# Substitutions in a minibinder for a stress-response A/B barrel protein

The binder covers a mostly helical surface of a stress-response A/B barrel domain-containing protein. Proline, methionine, valine and leucine side chains lie exposed there among glutamates, with a lysine on a nearby loop. The binder has 89 residues and meets this surface mainly with its first helix, with further contacts from its second and third.

Target sequence: MIRHLGGFKFKDETTPEQIRYCFSELRAMVGQLPGLLKIEHGPHKSDEGLDEGLEHVFCMTFDSFESRDAYLPHPIHMERVELFGLYLERAIVLDFEPTPECTAAL

Starting binder: MTLAEYIARVVALRMQIYAEGEAMFRGGASQEEILRRVDGYLRQILQLAYEYARGEGHSDAEARREAQRALDFAIGQLRFFLDRIARQQ

Co-folded model of the target and the binder:
Amino acid sequence: MIRHLGGFKFKDETTPEQIRYCFSELRAMVGQLPGLLKIEHGPHKSDEGLDEGLEHVFCMTFDSFESRDAYLPHPIHMERVELFGLYLERAIVLDFEPTPECTAAL
Amino acid sequence: MTLAEYIARVVALRMQIYAEGEAMFRGGASQEEILRRVDGYLRQILQLAYEYARGEGHSDAEARREAQRALDFAIGQLRFFLDRIARQQ
Repeated sequence: MIRHLGGFKFKDETTPEQIRYCFSELRAMVGQLPGLLKIEHGPHKSDEGLDEGLEHVFCMTFDSFESRDAYLPHPIHMERVELFGLYLERAIVLDFEPTPECTAAL
Repeated sequence: MTLAEYIARVVALRMQIYAEGEAMFRGGASQEEILRRVDGYLRQILQLAYEYARGEGHSDAEARREAQRALDFAIGQLRFFLDRIARQQ
């Protein structure tokens, strides 16, 4: 399973309502894109000072790198890219595959 | 112009850029040749982003900055797309 995750900083003038709308549209992608299994997001809550100024976190779960690759140019995703682009100051995105040897769990 | 109308029009232009860019790339065109061919679409994206920002009450300077960001992003995404299809054959 692939994690497509990152963080956002919205422009200072972006309102909470605009942010909520952005994330409602992000969540709406589930069920419209083959292999997109889950979207999680929330406000940044750490007090460690290691956040690079990012204020919101997201994580998408794909069933494969192939599905993640198909997502990037997909019109459904491009609509969200354009929407977020009106309100974002900065974004960071990272992808990885958790493997059993890279996992420790209870 | 509404937010939904703006987004739909920009995405439609980007889809046209990708379709023409891919066809030209597979026919042997360079990225530079592709950028020249799709310049009209790119200028429309620039203009749409400017007009939308002005309609939202942004100053001329702010709207120009937003339009330039939209243009730079569209160019960067086209280059990324072409690089990706080159890796796939």

None of these binders has been made or assayed; all structures and binding effects are predictions. Each trial modifies the best design so far, called the template, and is compared with it. Substitutions are always in the binder, and target residues are identified as such.

## Trial 1: R14M

Once R14M is made, the predicted interaction with the target is greatly undermined. In helix 1, R14 lies against target M78 and forms a salt bridge with target E82. Methionine only grazes both, and the binder's L3 also loses contact with target L83. The missing charge pair is a likely cause.

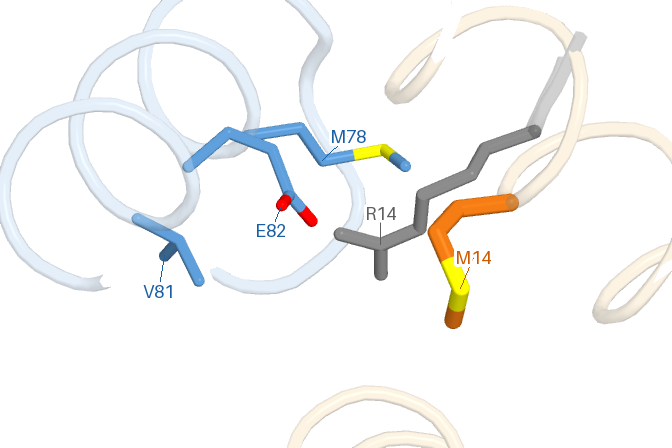
R14M beside target M78, V81 and E82, with the old side chain gray, the new one orange and target residues blue. These views use one predicted model apiece and draw its polar contacts as dashes; the description keeps to bonds found in a majority of the models.

## Trial 2: R14L

If R14L goes ahead, the template is expected to be by far the better binder. The model no longer places the binder reliably on the target. Leucine, like methionine, cannot pair with target E82, suggesting that hydrophobicity is no substitute for arginine's reach and charge.

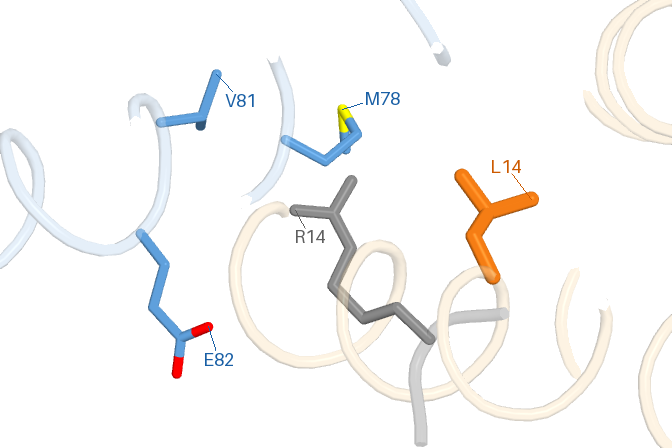
R14L with target M78, V81 and E82.

## Trial 3: Y18L

The Y18L change seems to do little to predicted binding. Leucine rests on target M78 as tyrosine does, and the binder's F81 picks up a contact with target P73. An aromatic ring appears dispensable at this helix 1 position. The template keeps Y18.

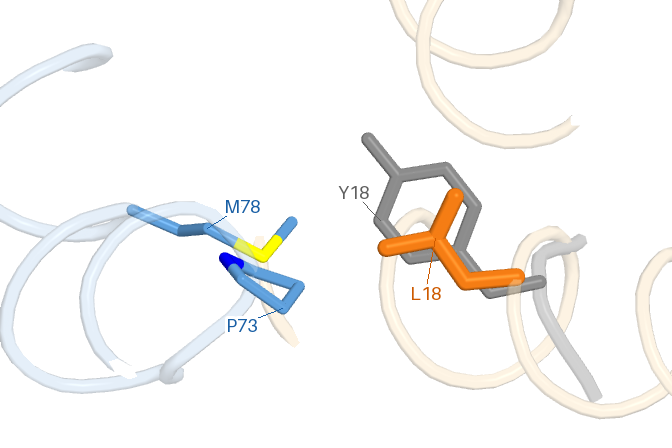
Y18L near target P73 and M78.

## Trial 4: L3V and I7Y

Once L3V and I7Y are made, modelled binding is much weaker. In the template's first helix, L3 touches target L83, while I7 nestles against target E79, E82 and L83. The variant has no dependable binding position. Valine may be too short or tyrosine too bulky, but their effects cannot be separated.

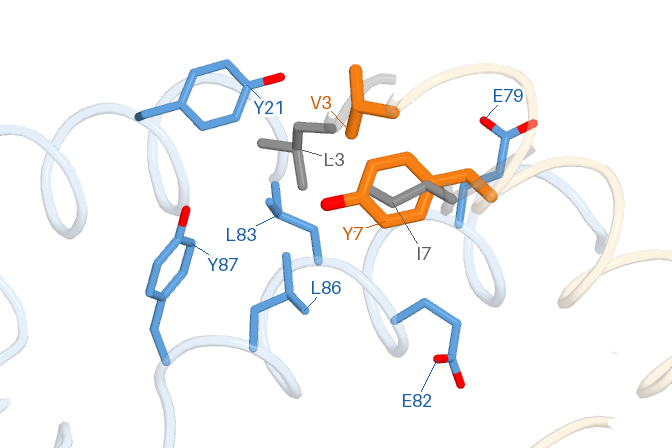
L3V and I7Y with target Y21, E79, E82, L83, L86 and Y87.

## Trial 5: L3F

If L3F goes ahead, the template is predicted to remain much the stronger binder. Leucine's contact with target L83 gives way to an uncertain placement of the whole binder. Phenylalanine is also hydrophobic, so the difficulty probably lies in fitting its broad, rigid ring.

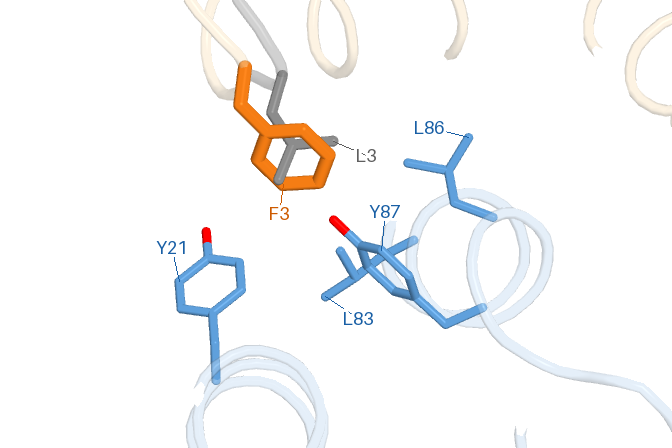
L3F among target Y21, L83, L86 and Y87.

## Trial 6: E62A and L78F

The paired E62A and L78F change seems to help predicted binding. Neither helix 3 position has a lasting contact with the target before or after, so the contacts do not explain the gain. An effect on the binder's own fold is possible, though neither substitution is tried alone. Both enter the template.

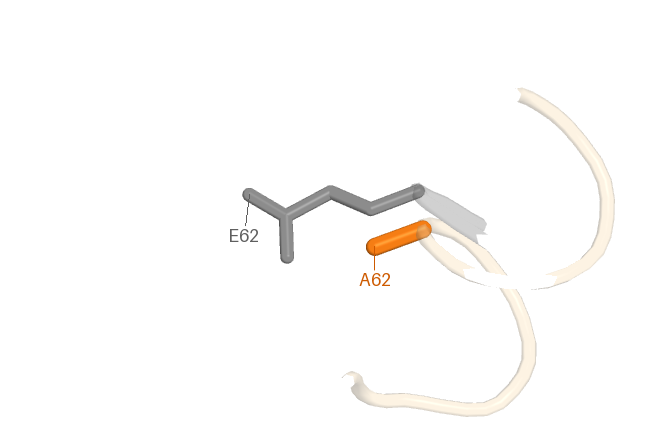
E62A, with no target residue close enough to be drawn.

## Trial 7: M15K

Once M15K is made, the computed interaction is weakened. M15, in helix 1, covers target P75 and M78, whereas lysine leaves P75 and only brushes M78. A charged tip seems poorly suited to this nonpolar patch, and methionine stays.

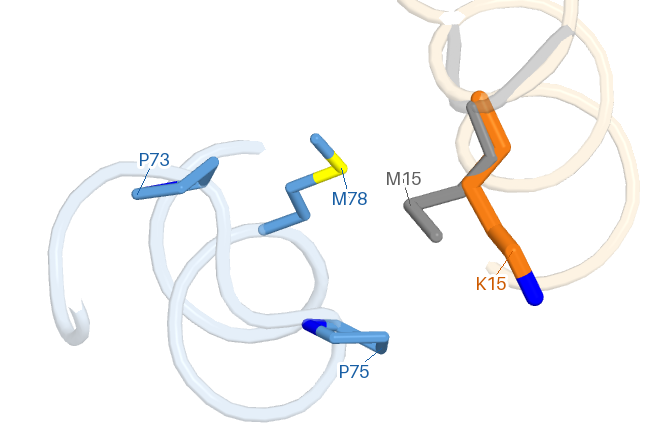
M15K near target P73, P75 and M78.

## Trial 8: M15K and Y52D

If M15K and Y52D go ahead together, the template is expected to bind far better. Besides the contacts of M15, the pair disturbs Y52, which reaches from helix 2 to target L86, and no convincing complex emerges. The decline exceeds that of M15K alone, suggesting that a small, charged aspartate is a poor replacement for a ring lying against leucine.

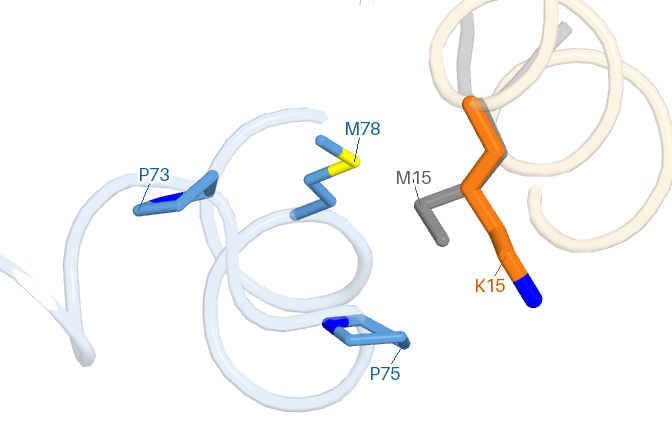
M15K in the double substitution, with target P73, P75 and M78.

## Trial 9: Y6A and R69L

The combined Y6A and R69L change seems to hurt predicted binding badly. In the template, Y6 of helix 1 leans on target L86, and R69 of helix 3 sits near the like-charged target K11. The variant's position on the target is unresolved. Any relief from charge repulsion may be outweighed by losing the tyrosine ring, but either substitution could be responsible.

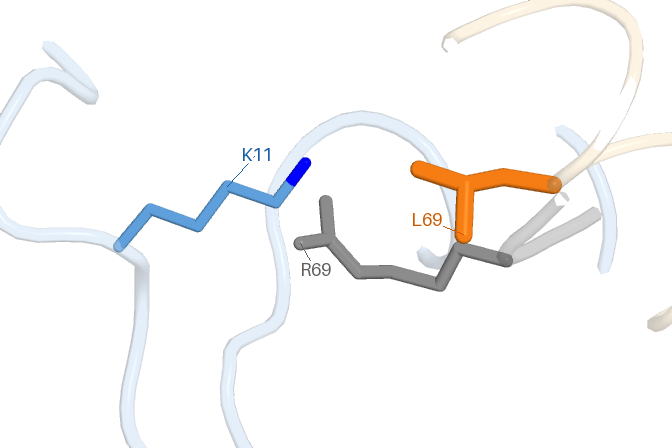
R69L beside target K11.

## Trial 10: R84H

Once R84H is made, modelled binding is weaker. R84, in helix 3, skims target D69, L72 and P73, while histidine settles against D69 alone. That firmer contact does not account for the decline. Arginine's length, or its positive charge near the aspartate, may be useful, and it is retained.

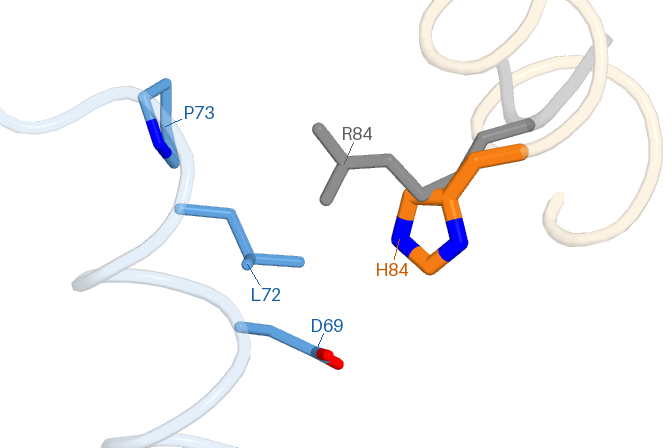
R84H with target D69, L72 and P73.

## Trial 11: L3M

If L3M goes ahead, the template is predicted to be outperformed as a binder. Leucine reaches only target L83, but methionine extends to target Y21 and L86 as well. The binder's R14 also gains packing against target M78. A flexible, unbranched chain plausibly fits this hydrophobic cluster in a way that phenylalanine cannot. M3 joins the template.

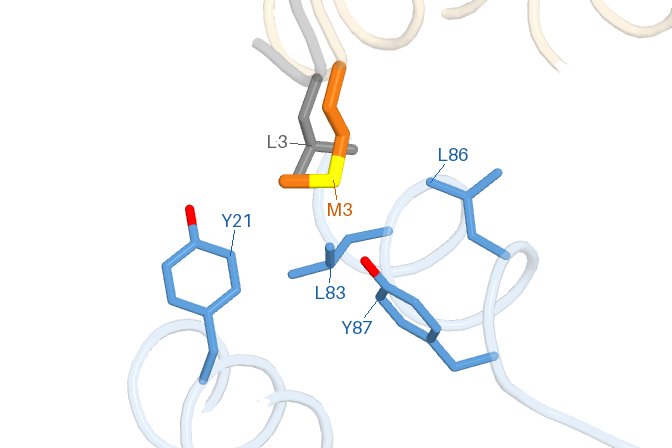
L3M among target Y21, L83, L86 and Y87.

## Trial 12: I7R

The I7R change seems to do considerable harm to predicted binding. Isoleucine fits against target E79, E82 and L83. Arginine keeps the E82 and L83 contacts, forms a salt bridge with target E25 and hydrogen-bonds to the backbone of target E79. However, the binder's M3 comes away from target Y21 and L83. The new polar bonds apparently fail to repay the lost hydrophobic packing.

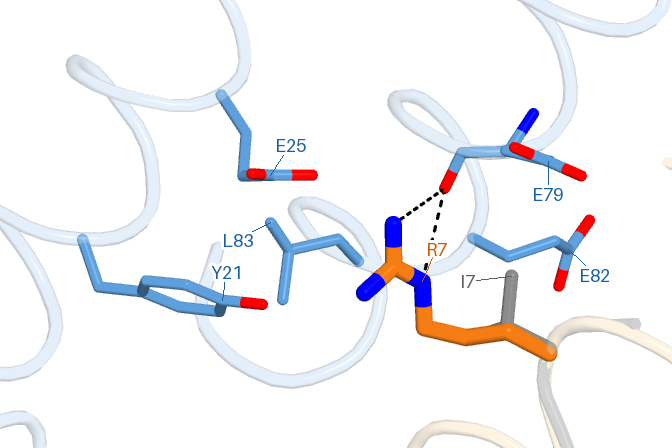
I7R with target Y21, E25, E79, E82 and L83.

## Trial 13: E66S and R69I

Once E66S and R69I are made, the predicted interaction is undermined. In helix 3, E66 forms a salt bridge with target K11, and R69, although close to that lysine, now donates a hydrogen bond to the backbone of target L88. Neither replacement keeps a steady hold on the target. Losing these bonds probably costs more than removing the repulsion saves, though each substitution's share is unknown.

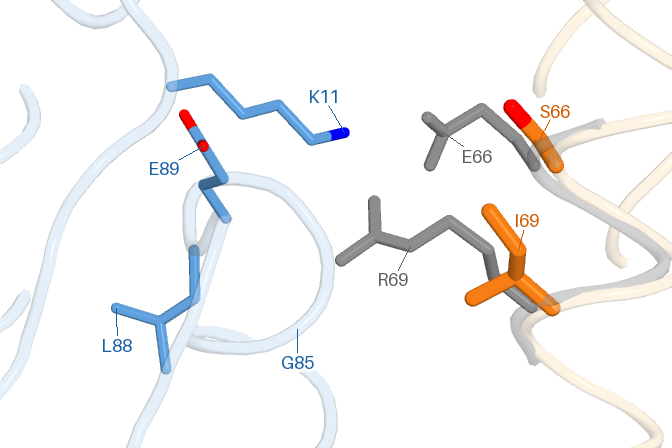
E66S and R69I near target K11, G85, L88 and E89.

## Trial 14: I7V and Y18M

If I7V and Y18M go ahead, the template is expected to stay the better binder. Valine retains isoleucine's contacts with target E79 and E82 but falls short of L83. Y18 by now spans target P73 and M78, and methionine keeps only M78. Either loss of nonpolar contact could explain the result.

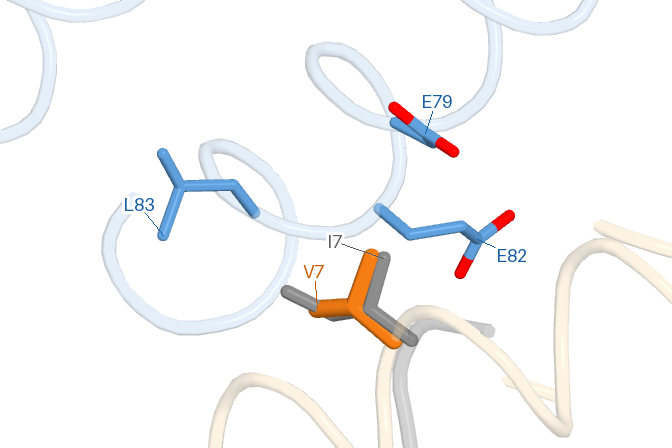
I7V against target E79, E82 and L83.

## Trial 15: F73L and F81H

The joint F73L and F81H change seems to improve predicted binding. Both sit in helix 3. The binder's L73 rests on target V81 just as F73 does, and its H81 meets target P73, where the template's F81 has no stable contact. A ring against proline is a plausible benefit, but the smaller leucine may also contribute. Both are carried forward.

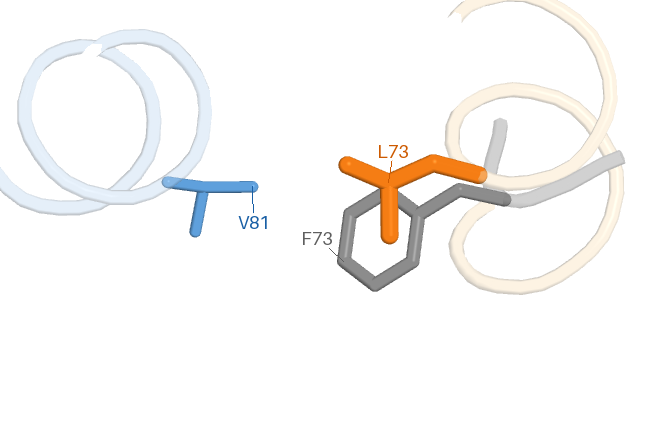
F73L beside target V81.

## Trial 16: H81R

Once H81R is made, the computed interaction is severely weakened. Arginine still touches target P73, as histidine does, but helix 1 loosens: M3 loses target Y87, V11 loses target P75, and Y18 loses target P73. The long, charged side chain may shift how the binder sits, so histidine stays.

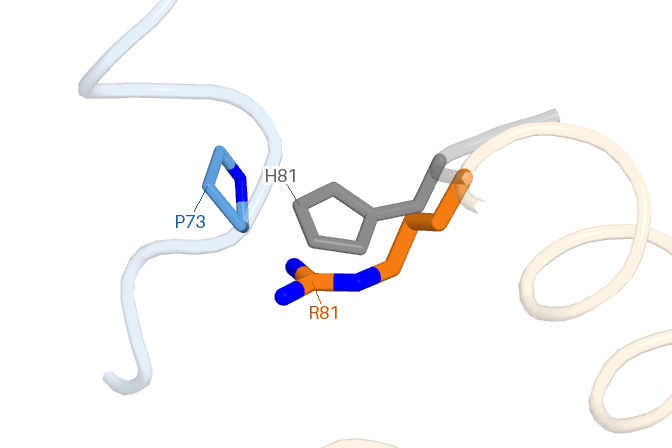
H81R beside target P73.

## Trial 17: I7M and M15H

If I7M and M15H go ahead, the template is predicted to be the far better binder. Methionine at position 7 keeps target E82 and L83 but gives up E79, and histidine barely reaches the target P75 and M78 that M15 covers. Elsewhere, M3, V11 and R14 lose packing on target Y87, P75 and M78, respectively. Helix 1 appears less well seated, though neither substitution can be singled out.

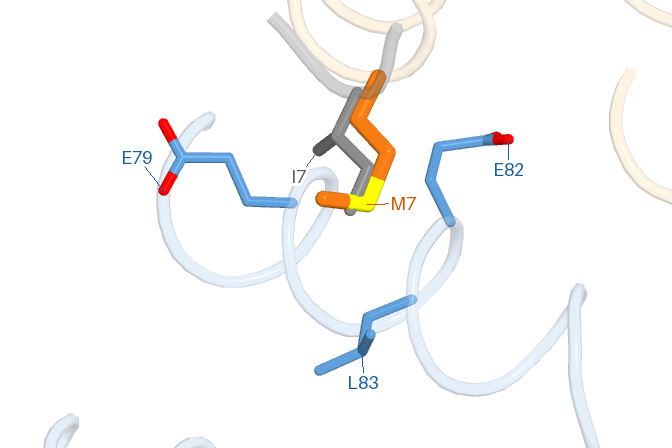
I7M with target E79, E82 and L83.

## The resulting design

The best design overall comes from trial 15 and carries L3M, E62A, F73L, L78F and F81H. It is predicted to bind far better than the starting binder, with a confidently modelled interface.

Final binder: MTMAEYIARVVALRMQIYAEGEAMFRGGASQEEILRRVDGYLRQILQLAYEYARGEGHSDAAARREAQRALDLAIGQFRFHLDRIARQQ

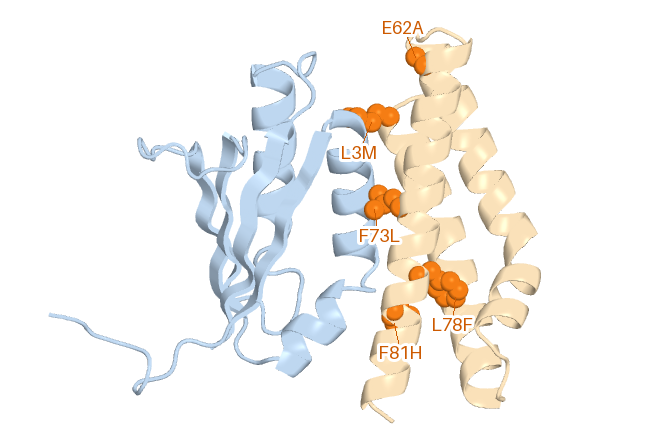
The final complex, with the target pale blue, the binder pale orange and side chains that differ from the start as orange spheres.

## What this target wants from a binder

The predictions favor a closely fitted first helix. Position 3 does best with flexible methionine, which reaches target Y21, L83, L86 and Y87. Position 7 favors isoleucine against target E79, E82 and L83, although only arginine is tried there in isolation. Position 14 needs a long, positive side chain to pair with target E82, and position 15 a nonpolar one over target P75 and M78. V10 and V11 add packing but are never varied. Position 18 accepts leucine as well as tyrosine, at least in the starting design.

Around this helix, the models favor keeping Y52 on target L86, E66 paired with target K11, R69 bonded to the backbone of target L88, and R84 by target D69 and L72. They also favor the binder's L73 and H81 together, against target V81 and P73. A62 and F78 help as a pair without steady target contact. Except for R84 and H81, this evidence comes from paired substitutions.

The predictions argue against phenylalanine at position 3, uncharged hydrophobic residues at 14, and long positive side chains at 7, 15 or 81. Even a new salt bridge can accompany weaker predicted binding when neighboring hydrophobic contacts are lost.